The starting design was a 66-residue minibinder that laid several of its strands against the strands and loops of a CBM39 domain-containing protein from ants (Formicidae).

Target sequence: MMERRLFTKSFLLAIFLLNIHEFCVAYTPPAATVEPLHPAGLRMSIPDERGITLVAYHIKINEDFDGLEAGHIAKDILNARNGRWTYQDGHTHLKRGDTIYYWIHADYQGGGYNLINQSYRVGDF

Starting design: MITIYDNNTGEHVETIPDDELRFSGRTVEFDVDGETVIARLSDDVRLILFVTPSGRKYAARYRPEQ

Backbone model:
């Protein structure tokens, strides 16, 4: 009687520990592909991966972030297109020497993950 | 739900399910790290910045569960 209850508790604990382990899988969004556009605009994207359900871009031009603030440009992307999660506008003005600071949030497999402290220096078009 | 991140590292701190959230208009009340917090939701971005009564700074994202 007592041995059967100990076996059952150990089995349930093992199943519980296995489930906790699977939820601890780490993910970090990759650095974005950053594409200044001519004559104006900005495109920023990361590759799609199975399990991504949202990507959010947070962008500042020539000013670094103070923590996880929203930035000068903030946009949630709800659908991948052509295998990528893409922010694009036609109005952001960029010139050689500008620095684009950004951080990215992704919803991945029910968790939220952040890539912080990213930058991109604008070169020649 | 609300997913909470350390403001400096971006690392996950805690996830708060919808049934533990208390909404009043555009404000939401919840418990984090033993403290009760009241925060304001943004209109255009699901990002919330807040400071606990003890002075700790966090960033959080609200995602409505459907």
């Amino acid at each position: 009687m007592m041995e059967r209850r100990l076996f059952t508790k150990s089995f349930l604990l093992a199943i519980f520990l296995l489930n906790i382990h699977e939820f601890c899988v780490a993910y970090t969004p990759p650095a974005a592909t950053v594409e200044p556009l001519h004559p104006a605009g900005l495109r920023m994207s990361i590759p799609d991966e199975r399990g991504i359900t949202l990507v959010a871009y947070h962008i500042k031009i020539n000013e670094d972030f103070d923590g996880l603030e929203a930035g000068h440009i903030a946009k949630d992307i709800l659908n991948a297109r052509n295998g990528r999660w893409t922010y694009q506008d036609g109005h952001t003005h960029l010139k050689r020497g500008d620095t684009i600071y950004y951080w990215i949030h992704a919803d991945y497999q029910g968790g939220g993950y952040n890539l912080i402290n990213q930058s991109y220096r604008v070169g020649d078009f | 739900m609300i997913t909470i991140y350390d403001n400096n590292t971006g690392e996950h701190v805690e996830t708060i399910p919808d049934d533990e959230l208390r909404f009043s208009g555009r404000t939401v009340e919840f418990d984090v790290d033993g403290e009760t917090v009241i925060a304001r939701l943004s209109d255009d971005v699901r990002l919330i910045l807040f400071v606990t009564p003890s002075g700790r700074k966090y960033a959080a994202r609200y995602r409505p569960e459907q």

Binder R61 formed a salt bridge with target D76, hydrogen-bonded to H58 and rested on H105. Binder L47 lay against target A70 and W103, while binder N7, L49 and A59 met the target loop carrying L68 and E69. Binder Y5 covered target H105, G112 and N114, and binder R63 paired with target D107.

Nothing here was measured: the structures were predicted, and each effect on binding was a computational judgment of the modelled interface.

## Mutant 1: V45G and A59Y

Combining V45G with A59Y ranked worse than the starting design, which remained the working design. Binder A59, on a strand, had touched target L68, while loop residue V45 had only grazed target D76. The mutant could not be placed reliably. Tyrosine may have crowded a space suited to a methyl group, or glycine may have loosened the loop.

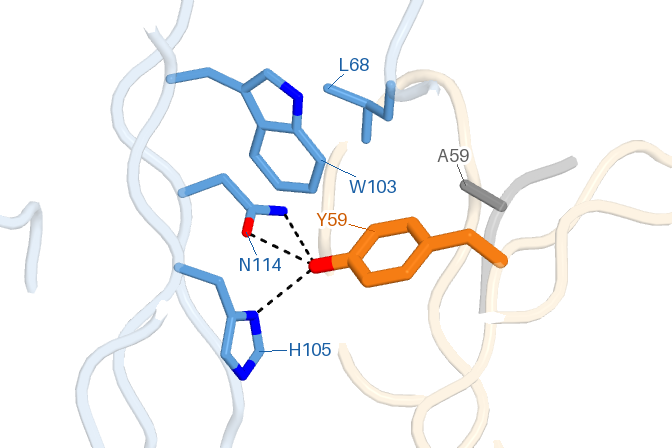
A59Y near target L68, W103, H105 and N114, with the old side chain gray, the new one orange and target residues blue. Dashes in these pictures mark polar contacts in a single prediction; a bond that most other predictions lack is treated as absent in the text.

## Mutant 2: A59L and R61H

With A59L and R61H, computed binding went down. No dependable complex emerged. Histidine is shorter than arginine and mostly neutral, so it probably could not keep the salt bridge to target D76, and leucine added bulk beside target L68.

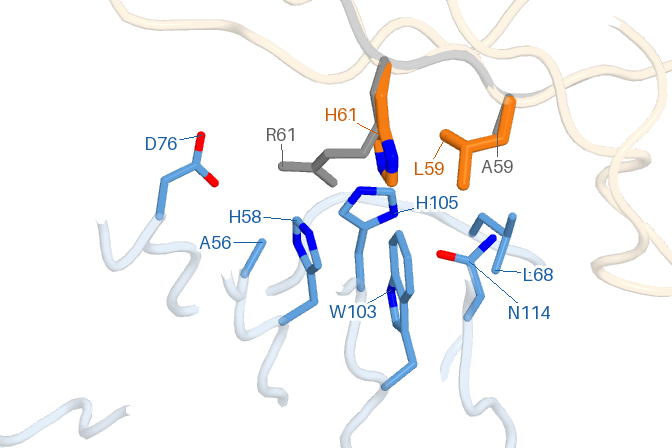
R61H and A59L overlaid on the earlier pose, near target H58, L68, D76 and H105.

## Mutant 3: Y5H and R46Q

The pair Y5H and R46Q was computed to be unfavorable. Binder Y5 had hydrogen-bonded to the backbone of target G112, which a smaller ring might not reach, whereas loop residue R46 had only brushed target D76. The mutant's position was too uncertain to check this.

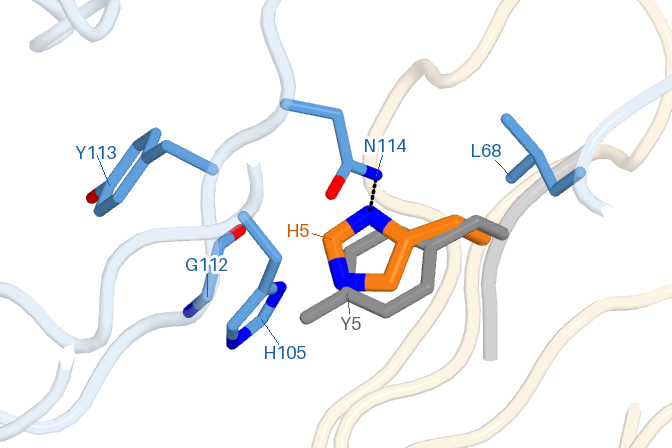
Y5H beside target H105, G112 and N114.

## Mutant 4: A59E and R61I

A59E with R61I ranked worse. Its placement was unresolved, but both mutations plausibly carried a cost: glutamate brought a charge to the position facing hydrophobic target L68, and isoleucine had no polar group for target H58 or D76.

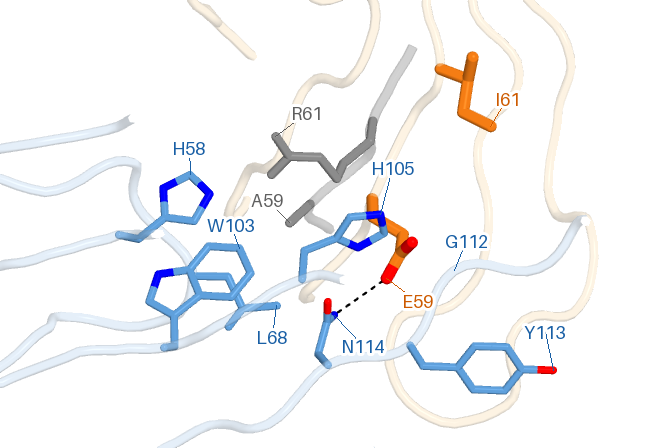
R61I and A59E with target H58, L68, W103 and H105.

## Mutant 5: L49F and R63D

Computed binding fell with L49F and R63D. Aspartate reversed the charge that had paired with target D107, suggesting repulsion, and phenylalanine enlarged the strand residue that had leaned on target E69. No trustworthy structure was available to separate these effects.

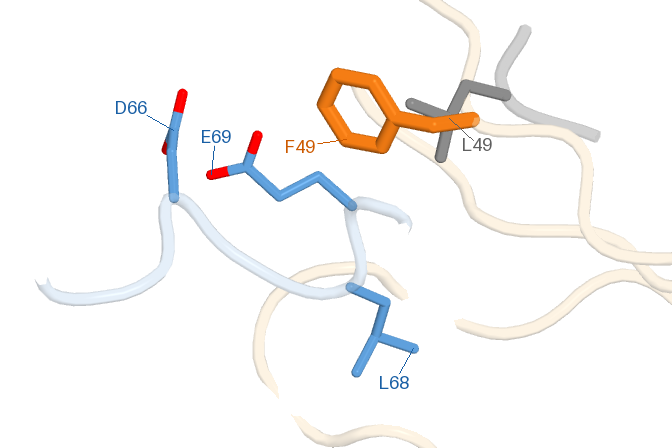
L49F near target D66, L68 and E69.

## Mutant 6: M1N and R61E

M1N plus R61E was computed to be unfavorable. No clear binding mode was found. Binder M1 had scarcely reached target G110, so the likelier cause was the charge reversal at binder position 61, facing acidic target D76.

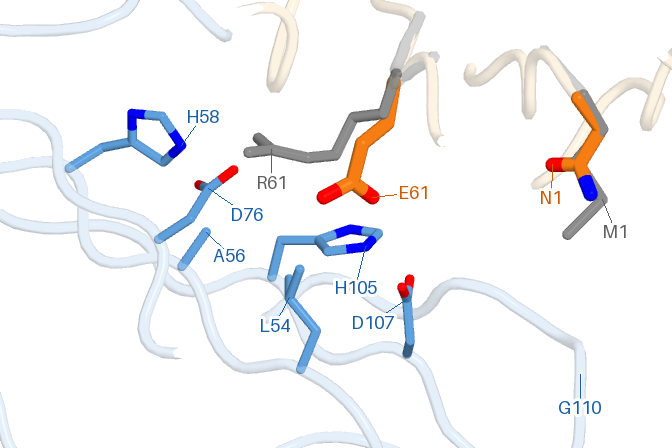
R61E and M1N overlaid on the earlier pose, with target H58, D76, H105 and G110.

## Mutant 7: L47K and L49Y

The mutant carrying L47K and L49Y ranked worse. Both mutations lay on one binder strand, and their new contacts could not be determined. Burying lysine against target A70 and W103 would be expected to be costly, and tyrosine may have been too bulky beside target E69.

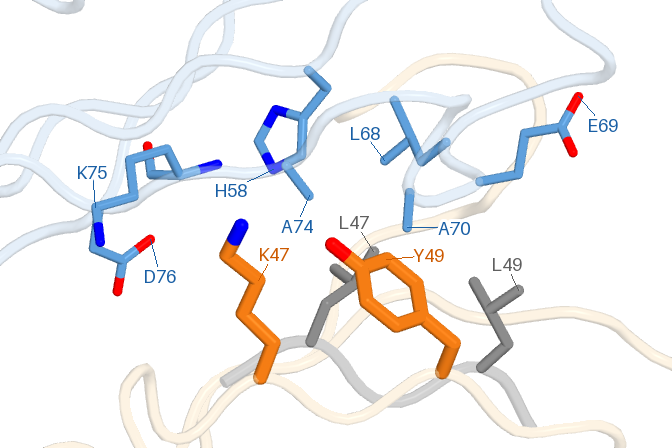
L47K and L49Y among target H58, L68, E69 and A70.

## Mutant 8: A59F and R61A

A59F and R61A together lowered computed binding. The arrangement of the complex became uncertain. Alanine removed the side chain that had spanned target H58, D76 and H105, while phenylalanine may have collided with target L68.

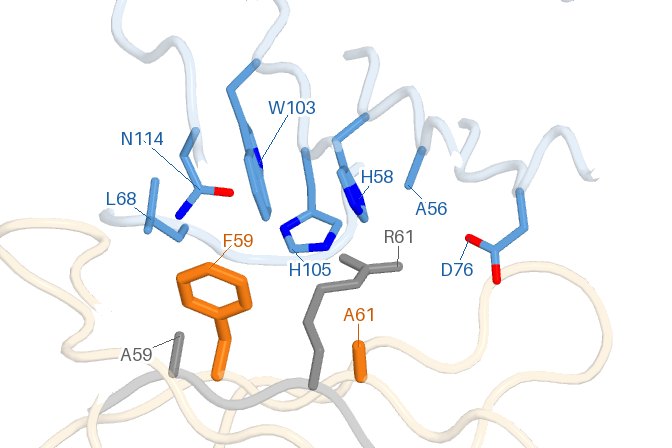
A59F and R61A near target H58, L68, D76 and H105.

## Mutant 9: S42E and L49N

S42E with L49N ranked far better and became the working design. Where binder L49 had rested on target E69, asparagine hydrogen-bonded to the backbone of target L68. A small amide suits a loop with exposed backbone groups, and it may have let the binder settle closer: binder R46 gained a backbone hydrogen bond to target D76, and binder L47 now reached target H58.

Neither serine nor glutamate at binder loop position 42 made a lasting contact. That pointed to L49N as the main contributor, although it was not tested alone.

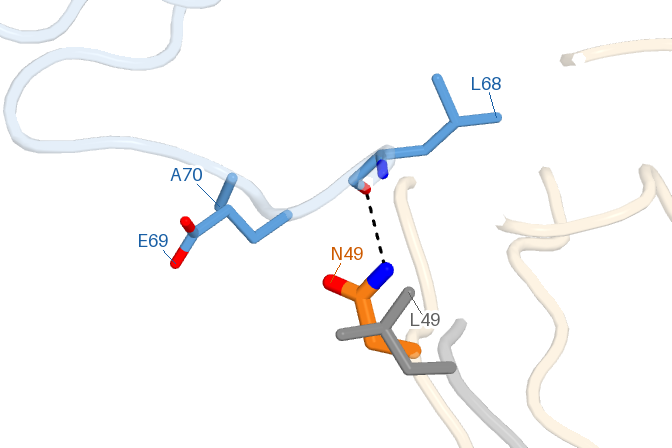
L49N beside target L68, E69 and A70.

## Mutant 10: N49F and A59W

With N49F and A59W, computed binding went down sharply from the new working design. No reliable pose remained. Phenylalanine lacked the amide that had bonded to the target L68 backbone, and two large rings facing the same loop probably overfilled the space.

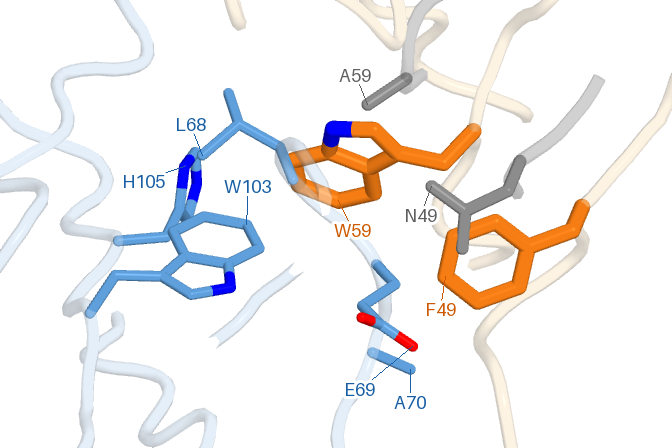
A59W and N49F with target L68, E69, A70 and W103.

## Mutant 11: N7K and V45S

N7K with V45S was computed to be unfavorable. Binder loop residue N7 had touched target G67 and bonded to the L68 backbone through both side chain and main chain. Lysine kept the main-chain bond and formed a salt bridge with target D66, but binder Y5 came away from target H105 and G112, and binder G10 lost its bond to target N114. The longer side chain may have shifted this edge of the binder.

Binder S45 lay on target A74 as valine had, and binder D44 gained a backbone bond with target D76.

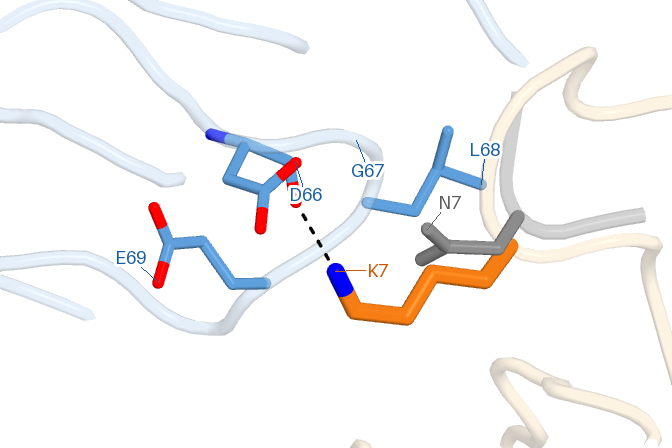
N7K alongside target D66, G67, L68 and E69.

## Mutant 12: Y5E and R46F

Y5E and R46F ranked far worse. Glutamate hydrogen-bonded to target N114 but gave up the ring's packing against target H105 and G112. Binder F46 only skimmed target D76, losing the backbone bond there, and binder G10 let go of target N114. A new bond from binder R63 to target H105 apparently could not compensate.

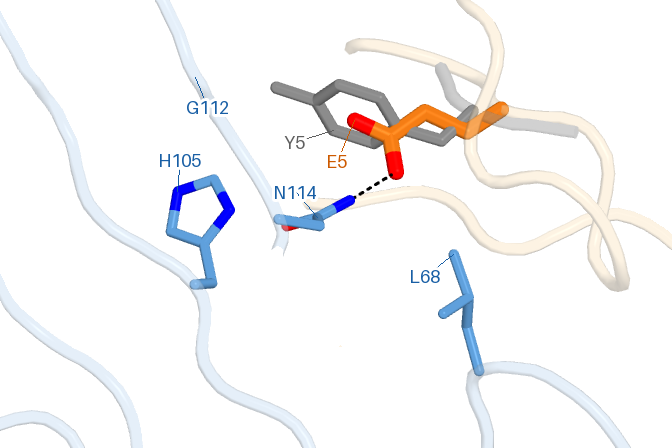
Y5E near target L68, H105, G112 and N114.

## Mutant 13: D44E and L47F

Computed binding went down with D44E and L47F. Binder loop residue D44 had formed a salt bridge with target K75, which glutamate failed to keep despite its identical charge. Phenylalanine retained leucine's contacts with target H58, A70 and W103 and added E69. The lost bridge or a poorer fit of the ring may have outweighed that addition.

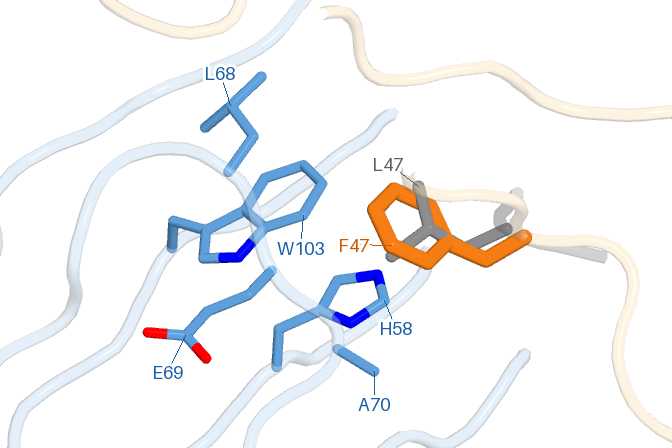
L47F among target H58, E69, A70 and W103.

## Mutant 14: N8K and V45S

N8K with V45S was computed to be favorable, and both were carried forward. Binder S45 stayed against target A74, and binder D44 gained a backbone-to-backbone hydrogen bond with target D76. The same bond had appeared in mutant 11, suggesting that serine helped this loop align with the target strand and that N7K had masked the benefit. Binder position 8 only grazed target I116 before and after, so contacts did not reveal its role.

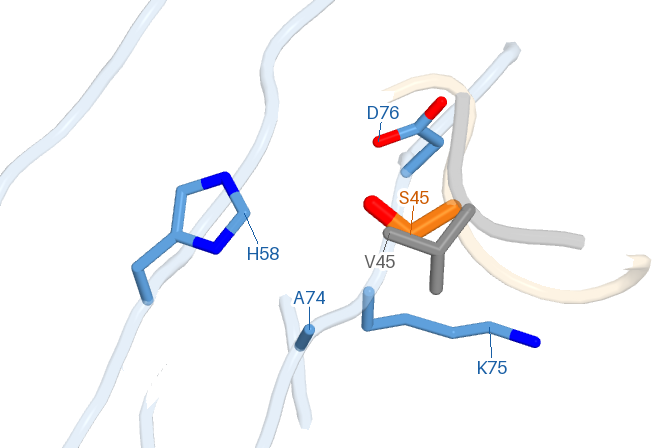
V45S near target A74, K75 and D76.

## Mutant 15: R46H and R61S

R46H with R61S left computed binding about unchanged, and neither was kept. Serine hydrogen-bonded to target H105 but lost arginine's links to target H58 and D76. Binder H46 left target L54, bonded to H58 and packed against A56, D76 and H105. Histidine seemed to take over much of binder R61's job, suggesting that this patch could be served from either position.

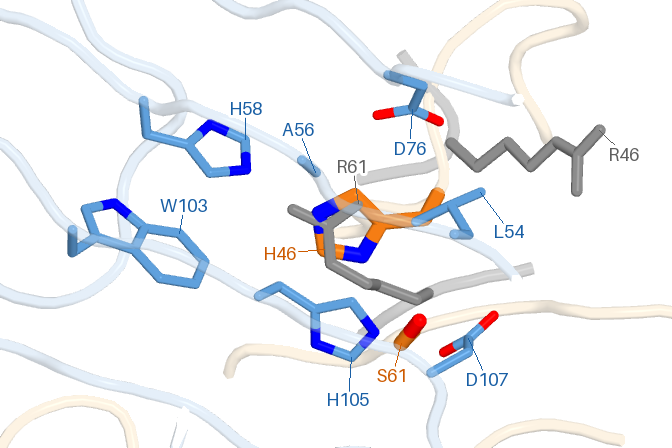
R46H and R61S with target A56, H58, D76 and H105.

## Mutant 16: G10A and D43K

Computed binding went up with G10A and D43K, and both joined the working design. Binder G10 had offered a backbone bond to target N114. Alanine instead nestled against target L68, N114 and I116, its methyl plausibly filling a small, partly hydrophobic hollow.

Binder position 43 made no stable contact in either form, though a more positive charge may have suited this acidic surface. Elsewhere, binder K57 gained a salt bridge with target D66, and binder E42 met target A70.

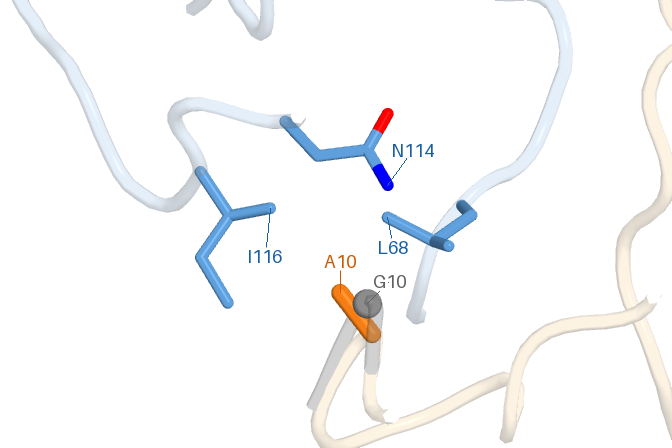
G10A beside target L68, N114 and I116.

## Mutant 17: L47G and R61F

L47G plus R61F ranked far worse. The binder no longer had a well-defined position. Glycine removed the side chain seated on target H58, A70 and W103, and phenylalanine could not form a salt bridge with target D76, so neighboring anchors were probably lost together.

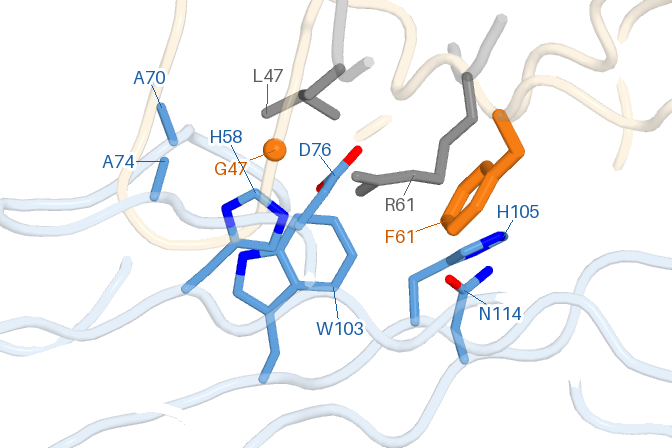
R61F and L47G overlaid on the earlier pose, near target H58, A70, D76 and W103.

## What the predictions favored

The best design was mutant 16, which ranked far better than the start and had a confidently predicted interface. It carried N8K, G10A, S42E, D43K, V45S and L49N.

Final design: MITIYDNKTAEHVETIPDDELRFSGRTVEFDVDGETVIARLEKDSRLINFVTPSGRKYAARYRPEQ

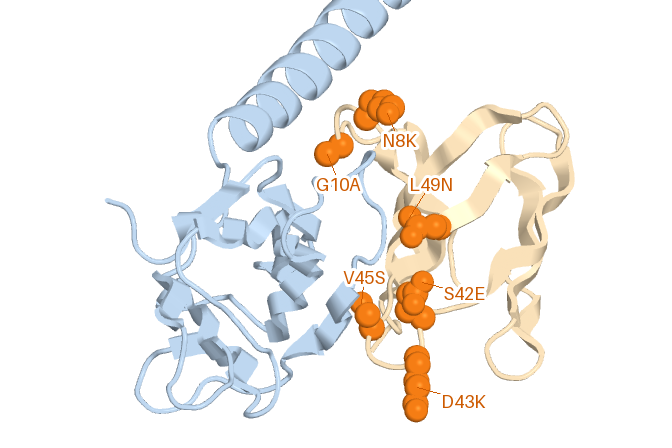
The final complex, with the target pale blue, the binder pale orange and side chains that differ from the start as orange spheres.

Because mutations came in pairs, preferences at single positions remained inferences. Around target L68, the predictions favored compact binder residues: asparagines at 7 and 49 to bond with the loop backbone, and alanines at 10 and 59 for close packing, with binder K57 nearby pairing with target D66. On the target strands, they favored binder L47 against H58 and W103, and a polar partner for target H58 and D76, supplied by binder R61 or, about equally, by H46 with S61. Serine at binder position 45 appeared to help its loop bond along target D76.

The predictions disfavored mutants with larger residues at binder position 59, aromatics at 49, lysine at 7, acids at 61 or 63, or loss of R61 without a substitute. They also favored keeping binder L47, D44 and Y5, although Y5 was not among the final design's main contacts.